# Designing a minibinder for a DUF2807 domain-containing protein

The target was a DUF2807 domain-containing protein from Persicobacter.

Target sequence: MKKPAILTLLTTLLCLTFAFAQDKQTVEVGNFDEIHVGGAYEVYFTTGGECKVSMEGRSQDLERTNIYTKGNKLKVQMKSGTNNTKTIKVYIQAPKVSALHISGASKFYTKNSIKSENVEVHVSGASTGKIELEGSHVNLHASGASNLMLVGKASTAEVHASGASNIKAQDFICEHVNTHLSGASNLSIHAEKSIEGKCSGAGNVRYAGSPSRVIVNTSGAGSVKKIR

Starting binder: HYFDPQETYAVFKQFTLDNQKQIVEELKSGELTLEKFADKLEEFGGDDPQVAAFVKAYQKEGPPASFFDDPEELAEYLQQGLDQ

Co-folded model of the target and the binder:
Amino acid sequence: MKKPAILTLLTTLLCLTFAFAQDKQTVEVGNFDEIHVGGAYEVYFTTGGECKVSMEGRSQDLERTNIYTKGNKLKVQMKSGTNNTKTIKVYIQAPKVSALHISGASKFYTKNSIKSENVEVHVSGASTGKIELEGSHVNLHASGASNLMLVGKASTAEVHASGASNIKAQDFICEHVNTHLSGASNLSIHAEKSIEGKCSGAGNVRYAGSPSRVIVNTSGAGSVKKIR
Amino acid sequence: HYFDPQETYAVFKQFTLDNQKQIVEELKSGELTLEKFADKLEEFGGDDPQVAAFVKAYQKEGPPASFFDDPEELAEYLQQGLDQ
């Protein structure tokens, strides 16, 4: 009467391997220098080498993920009608990046510094970005209930924040900062030479550094404060 | 009369599917642009119950209209949900 026990063991062993199975897949993509991420993904970005994308997670969650290039843009999004998925990890490598667009409930992390003369960073929805960046001209856009943590440096930074968004960039060292805050948005940033712009609604600008030129027009319940 | 949550969910789901089919057809025909689609999302579907049901379902995990480069890309995305 050994065969029923063997079948039970094989069935149990199969269930165990299935329960712990994690797939890793390389995704064939074209060249890109813009990255667009939606859905609810955990994304890790590395500057360098050639354009490569891989993902890691349960097979069923990988099958519900769209990763493709359109023109020079890499797009990462859940397939329409996807429900009850677990977060997968997406690994993206590129030699250059000119634009990052993070939406949905996705989280985007740089593993090393993005170095680029011109770069745009957009966070929206309920997304989170933690980005190390060295640039000349940087454009930051935050909306919805998004969160952006930025470290590094730039010559100029233009910042647009709305909704209930937050930009924590006090360790992002900029020479010249331009700000446009509205809604209940929050910005902390470092300005060495100038900080200018507009702060309306219930927007809140906090700046570090000792800029000689500070011209931030406030309206509504907008506020601008120097931090140490 | 007792309000059955499962029966309400089934009616809402059907409204979403019917409106999604119509949206895909309008995107393919050119009757619906990405700008007009963004307006539908911003207005939460307005007063039309079928459009409102679609918009509510779309906004859970759907990308903003700016994610797509053209209406056909959005139509392909929406078609994935119809294809099961």
């Amino acid at each position: 009467m050994k065969k029923p026990a063997i079948l039970t063991l094989l069935t149990t062993l199969l269930c165990l391997t299935f329960a712990f199975a994690q797939d890793k897949q390389t995704v064939e993509v074209g060249n890109f220098d813009e990255i667009h991420v939606g859905g609810a993904y955990e994304v890790y970005f590395t500057t360098g080498g050639e354009c490569k994308v891989s993902m890691e997670g349960r097979s069923q969650d990988l099958e519900r993920t769209n990763i493709y290039t359109k023109g020079n843009k890499l797009k990462v999004q859940m397939k329409s009608g996807t429900n009850n998925t677990k977060t997968i990890k997406v690994y993206i490598q590129a030699p250059k990046v000119s634009a990052l667009h993070i939406s949905g409930a996705s989280k985007f992390y740089t593993k090393n510094s993005i170095k680029s003369e011109n770069v745009e960073v957009h966070v929206s929805g309920a997304s989170t970005g933690k980005i190390e960046l060295e640039g000349s001209h940087v454009n930051l856009h935050a909306s919805g209930a998004s969160n952006l943590m930025l470290v590094g440096k730039a010559s100029t930074a233009e910042v647009h924040a709305s909704g209930a968004s937050n930009i924590k960039a006090q360790d992002f060292i900029c020479e010249h900062v331009n700000t446009h805050l509205s809604g209940a948005s929050n910005l902390s940033i470092h300005a060495e030479k100038s900080i200018e712009g507009k702060c309306s609604g219930a927007g809140n600008v906090r700046y570090a550094g000792s800029p000689s030129r500070v011209i931030v027009n406030t309206s509504g319940a907008g506020s601008v404060k120097k931090i140490r | 009369h007792y309000f059955d949550p499962q029966e309400t969910y089934a009616v809402f789901k059907q409204f979403t599917l019917d409106n999604q089919k119509q949206i895909v057809e309008e995107l393919k025909s050119g009757e619906l642009t990405l700008e007009k689609f963004a307006d539908k999302l911003e207005e939460f579907g307005g007063d039309d119950p079928q459009v409102a049901a679609f918009v509510k379902a779309y906004q859970k995990e759907g990308p903003p209209a700016s994610f797509f480069d053209d209406p056909e890309e959005l139509a392909e995305y929406l078609q994935q949900g119809l294809d099961q």

All structures and binding effects here were computed, and only experiments could confirm them.

## Helix 5 and the binder's body

The first mutant was Glu61→Ala + Glu73→Tyr + Gln80→Trp + Gly81→Ser. Glu73 had formed a salt bridge with target Lys75 and a hydrogen bond with target Tyr68, while Gln80 had hydrogen-bonded to target Asn66 and Ser80. Glu61 and Gly81 had only grazed the target. The prediction was a large loss in affinity, with no reliable pose. Replacing two polar contact residues with bulky aromatics may have been responsible, but the four mutations could not be separated.

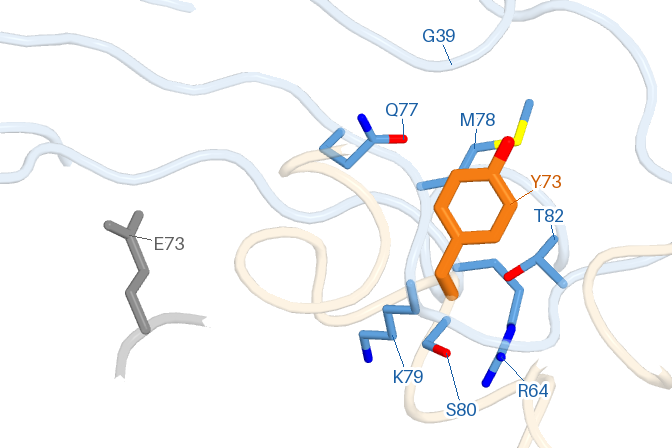
Binder Glu73→Tyr overlaid on the earlier pose, with the old side chain gray, the new one orange, and target residues including Gln77, Lys79 and Ser80 blue. In every panel, a dashed line is a polar contact in that particular model; the text goes by what most predictions agree on, which may be fewer bonds.

Phe15→Leu changed a loop residue with no steady target contact. It was predicted to enhance binding and became the running best. Leu15 made no steady contact either, but binder Tyr2 now hydrogen-bonded to target His36 and rested against His101 and Ser103, while binder Pro63 and Gln80 each lost a contact. The effect was probably indirect, perhaps through how the binder held its N-terminus.

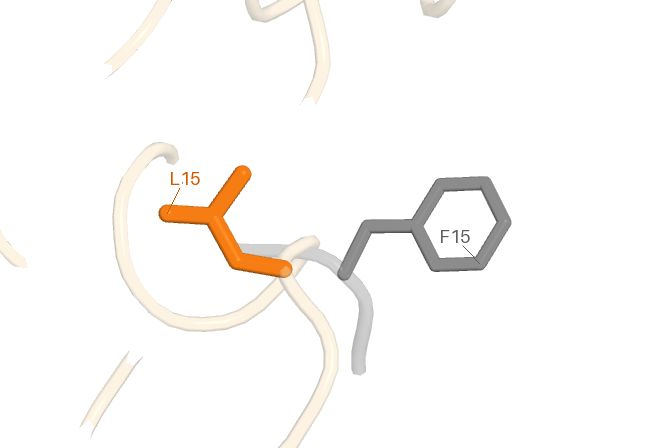
Binder Phe15→Leu, with the old binder overlaid on the new pose and no target residue close enough to draw.

## The N-terminal loop and its surroundings

Tyr2→Arg + Thr8→Val replaced that tyrosine and a helix 1 residue with no steady target contact. Modelled binding came out far weaker than for the running best, and no dependable pose emerged. This pair alone could not show which mutation mattered.

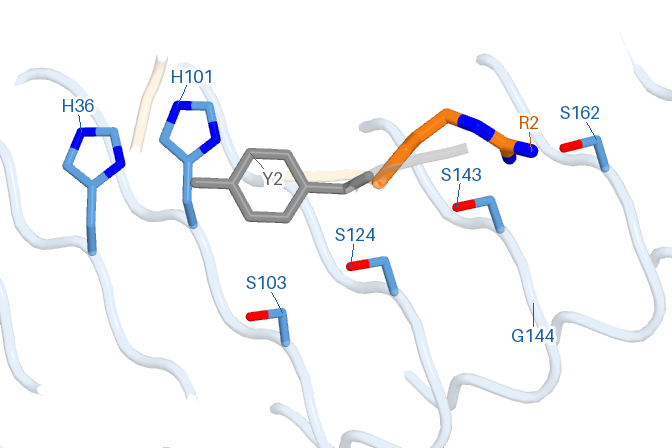
Binder Tyr2→Arg overlaid on the earlier pose, near target His36, His101 and Ser103.

Asp18→Glu + Ser66→Met altered helix 2 and a loop, at positions without steady target contacts. Affinity was estimated to be higher than that of the running best, and both mutations were carried forward. Neither new residue engaged the target, so the contacts did not explain the gain.

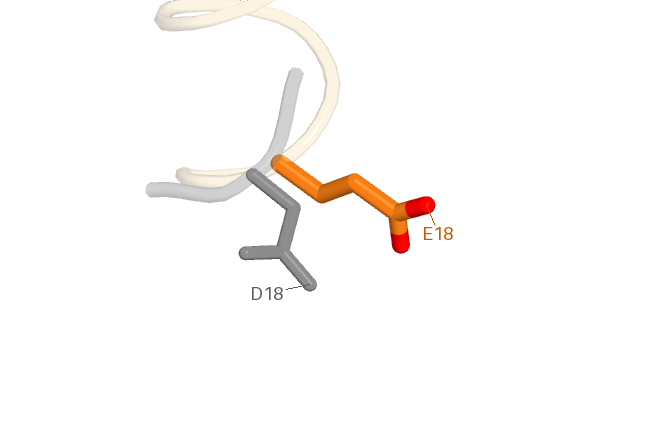
Binder Asp18→Glu, with no target residue close enough to draw.

Tyr2→Arg + Gln50→Arg removed the tyrosine beside target His36, His101 and Ser103, and changed a noncontacting residue in helix 4. Predicted affinity stood about level with that of the running best, which was retained. Neither arginine made steady contact, but binder His1 took up target His36 and His101 and formed a backbone hydrogen bond with Ser124. It may have compensated for the missing tyrosine.

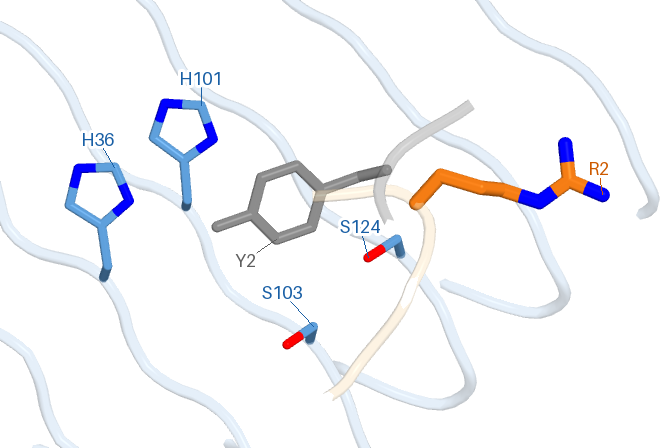
Binder Tyr2→Arg with target His36, His101, Ser103 and Ser124.

Tyr2→Arg was next introduced alone, replacing the same contacting ring. It roughly kept the computed affinity, and the running best stayed. Arg2 only brushed target Ser124, while binder Asp4 gained hydrogen bonds to target Ser103 and the Gly39 backbone. Tyrosine thus appeared dispensable, which cast suspicion on Thr8→Val, or its pairing with arginine, in the earlier loss.

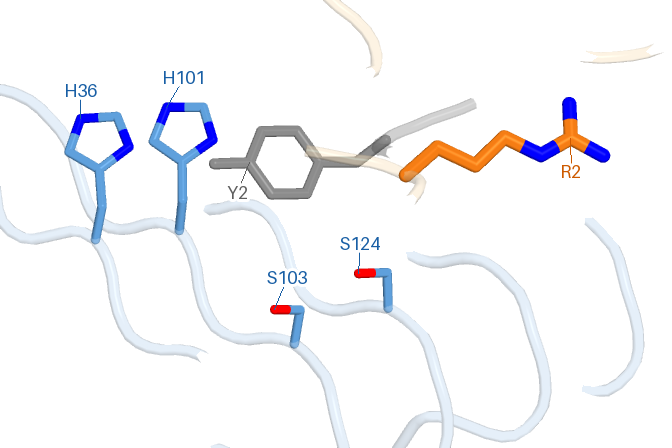
Binder Tyr2→Arg beside target His36, His101, Ser103 and Ser124.

## Acidic contacts on both sides of the interface

In Asp4→Gln + Asp70→Ser, the first aspartate had lain against target Ser103 and hydrogen-bonded to the Gly104 backbone, and the second had formed a salt bridge with target Lys70. The model gave a large drop in affinity. Gln4 hydrogen-bonded to target Ser103 but lost Gly104, Ser70 hardly reached the lysine, and binder Tyr2 let go of target His36 and His101. Losing either carboxylate could have contributed.

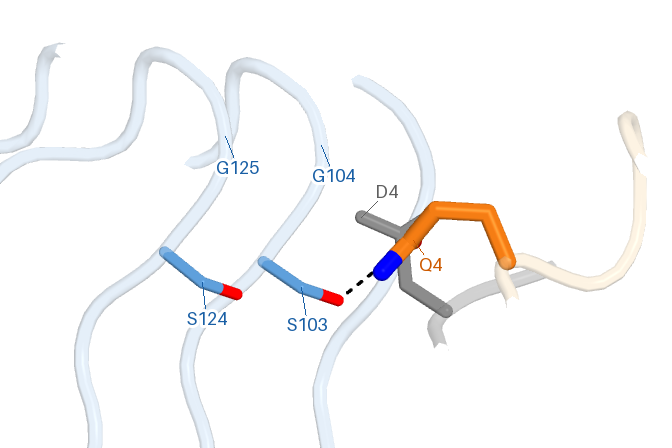
Binder Asp4→Gln with target Ser103, Gly104 and Ser124.

Gln6→His + Glu73→Asn changed a helix 1 residue resting on target Gly39 and the glutamate that engaged target Tyr68, Lys70 and Lys75. The predicted call was sharply reduced binding, without a trustworthy pose. Asparagine, like the tyrosine tried earlier, lacks the charge for a salt bridge. That suggested a need for an acid at position 73, although neither substitution was isolated.

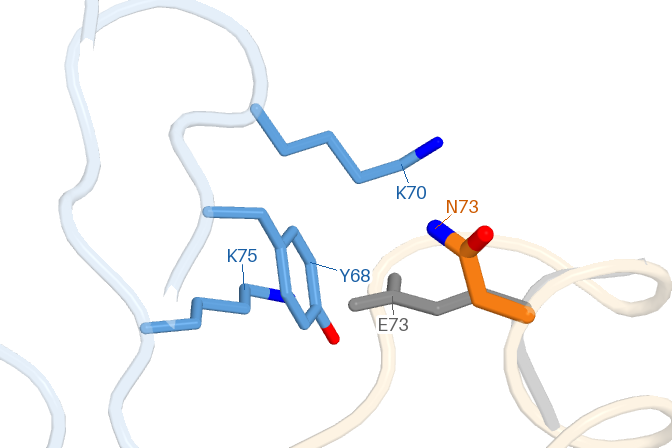
Binder Glu73→Asn overlaid on the earlier pose, near target Tyr68, Lys70 and Lys75.

## The N-terminus and the target's histidines

Tyr2→Arg + Asp4→Asn replaced the tyrosine at target His36, His101 and Ser103 and the aspartate at target Ser103 and Gly104. Modelled binding came out weaker than for the running best. Neither new residue held a steady contact. Since Tyr2→Arg alone had been neutral, Asp4→Asn was the likely cause. Asparagine is similar in size, but its neutral amide accepts backbone hydrogen bonds less strongly than a carboxylate.

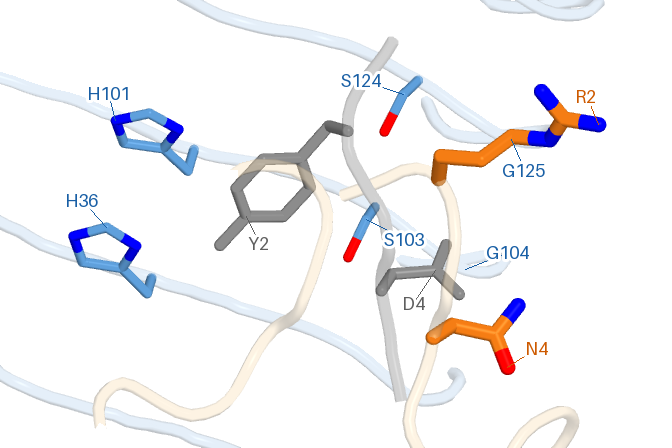
Binder Tyr2→Arg + Asp4→Asn with target His36, His101, Ser103 and Gly104.

Tyr2→Arg + Lys36→Asn + Gln50→Arg + Pro64→Lys changed the same tyrosine and three residues that lacked steady contacts in the running best. Estimated affinity was higher, and this mutant became the running best. Arg2 hydrogen-bonded to target His141 and made a backbone hydrogen bond with Ser124, while binder His1 engaged target His36 and His101. The other three new residues made no steady contact. Because the two arginines together had been neutral, Lys36→Asn, Pro64→Lys or both probably helped, perhaps indirectly.

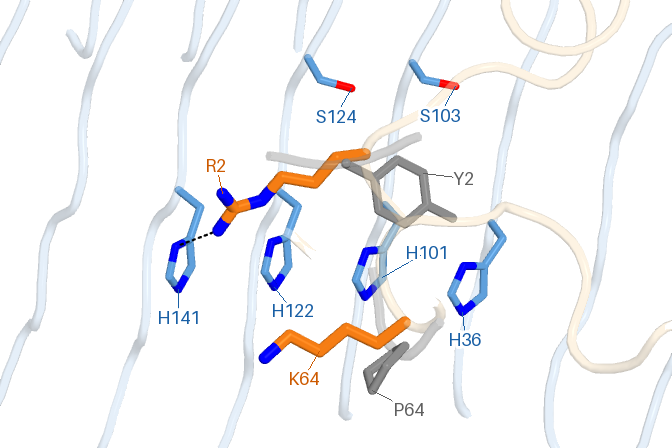
Binder Tyr2→Arg + Pro64→Lys, with target residues including His36, Ser124 and His141.

Asp4→Asn + Gln84→Arg came next. Asp4 by now hydrogen-bonded to target Ser103 and the backbones of Gly39 and Gly104, and the C-terminal Gln84 rested on target Gly81. Predicted affinity stood far below that of the running best, and the pose was uncertain. This agreed with a preference for aspartate at position 4, though Arg84 may have added to the loss.

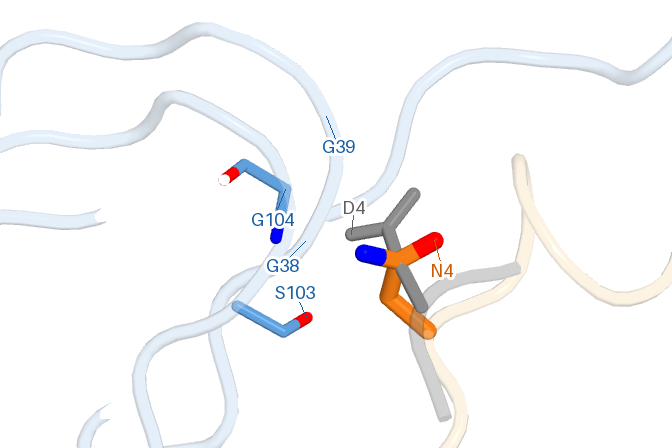
Binder Asp4→Asn overlaid on the earlier pose, near target Gly38, Gly39, Ser103 and Gly104.

## The target's strands and neighboring loops

Phe67→Leu + Asp70→Asn altered the binder loop lying across the target's strands. Phe67 had contacted target His36, Lys75 and Gln77, with a backbone hydrogen bond to Lys75, and Asp70 had paired with target Lys70. These mutations greatly lowered computed affinity and left no convincing pose. Leucine lacks a broad, flat ring and asparagine lacks a charge, so either could have mattered.

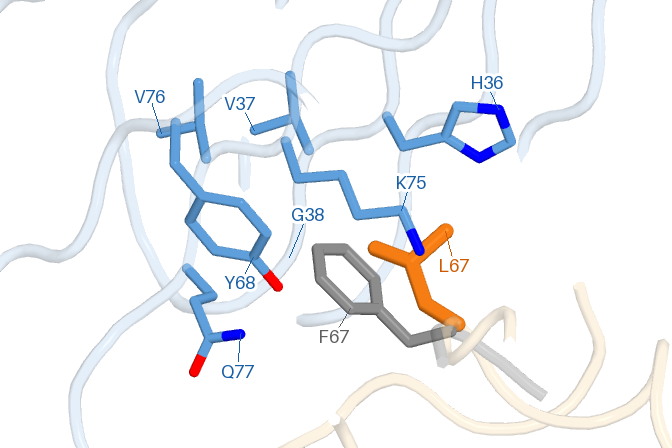
Binder Phe67→Leu overlaid on the earlier pose, near target His36, Lys75 and Gln77.

Arg2→Phe + Asp4→Val + Tyr9→His + Tyr77→Leu changed four contacting residues. Arg2 had bonded to target Ser124 and His141, and Asp4 to target Gly39, Ser103 and Gly104. Tyr9 had lain against target Ser80 and Gly81, and Tyr77 against target Gln77 and Ser80. A large loss in affinity was predicted, with no reliable placement. Phenylalanine and valine cannot supply side-chain hydrogen bonds, a plausible cost, but no single mutation could be blamed.

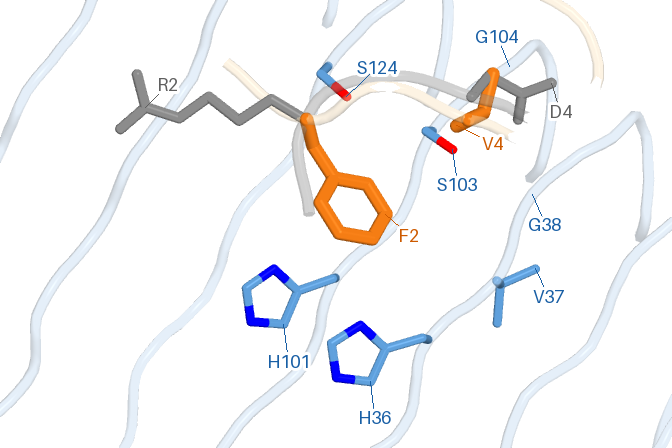
Binder Arg2→Phe + Asp4→Val overlaid on the earlier pose, near target Ser103, Gly104 and Ser124.

Asp4→His + Phe67→Tyr + Asp69→Glu + Tyr77→Met again replaced the aspartate at the target's glycine-containing loops and the two aromatics beside target Gln77. Asp69 had formed salt bridges with target Lys73 and Lys75. Binding was predicted to fall steeply, and the pose was unresolved. The changes at 67 and 69 were conservative, but any tolerance for them could have been masked by the other two.

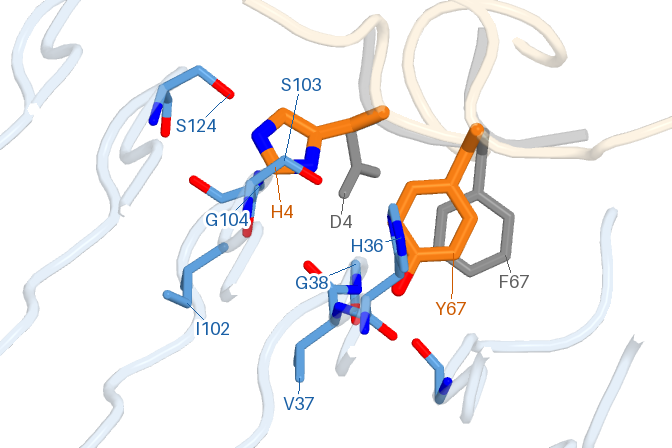
Binder Asp4→His + Phe67→Tyr overlaid on the earlier pose, near target His36, Gly38 and Ser103.

Arg2→Asn shortened the residue bonded to target Ser124 and His141. Modelled binding came out weaker than for the running best. Asn2 merely grazed target Ser124, and binder His1 lost its contacts with target Ser103. Asparagine was probably too short to reach target His141 and steady the terminus.

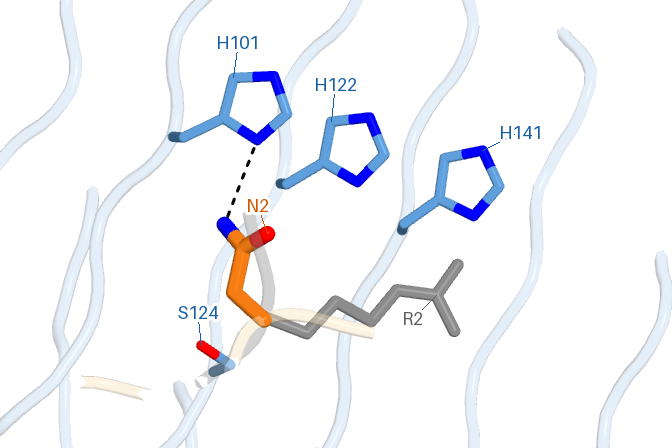
Binder Arg2→Asn with target His101, His122, Ser124 and His141.

## What the target wants from a binder

The best design carried Tyr2→Arg + Phe15→Leu + Asp18→Glu + Lys36→Asn + Gln50→Arg + Pro64→Lys + Ser66→Met. It was predicted to bind far better than the starting binder, with a confidently modelled interface. Only one of these mutations lay at a position in steady contact in that complex.

Final binder: HRFDPQETYAVFKQLTLENQKQIVEELKSGELTLENFADKLEEFGGDDPRVAAFVKAYQKEGPKAMFFDDPEELAEYLQQGLDQ

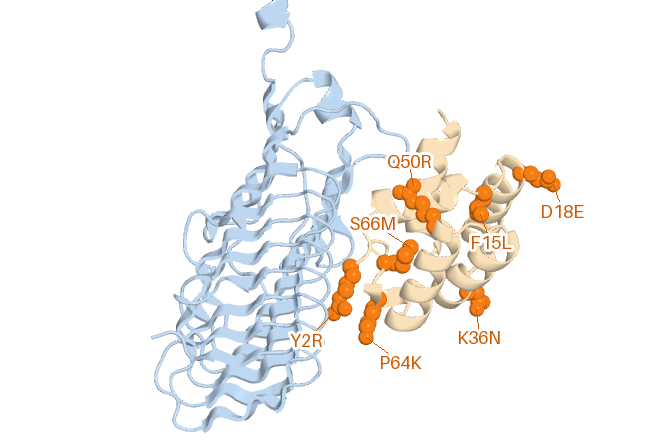
The final complex, with the target pale blue, the binder pale orange, and side chains that differ from the start as orange spheres.

The predictions favored an N-terminus with His1 against target His36 and His101, and a long polar residue at position 2, where arginine outperformed asparagine. They favored Asp4, whose short carboxylate suited target Ser103 and the Gly39 and Gly104 backbones. Every mutant replacing it fared worse, though always with other mutations present.

Across the interface, the favored design set binder Asp69, Asp70 and Glu73 against target Lys70, Lys73 and Lys75. Binder Phe67 laid an aromatic ring over the target's strands, while Tyr9, Tyr77 and Gln80 met the target loop around Ser80. Support for these positions came from contacts and combined mutations, so their individual importance remained uncertain.

The predictions argued against neutralizing the interface acids, shortening Arg2 or replacing several contact residues together. They favored preserving those contacts while varying positions outside the interface, which featured in every predicted gain.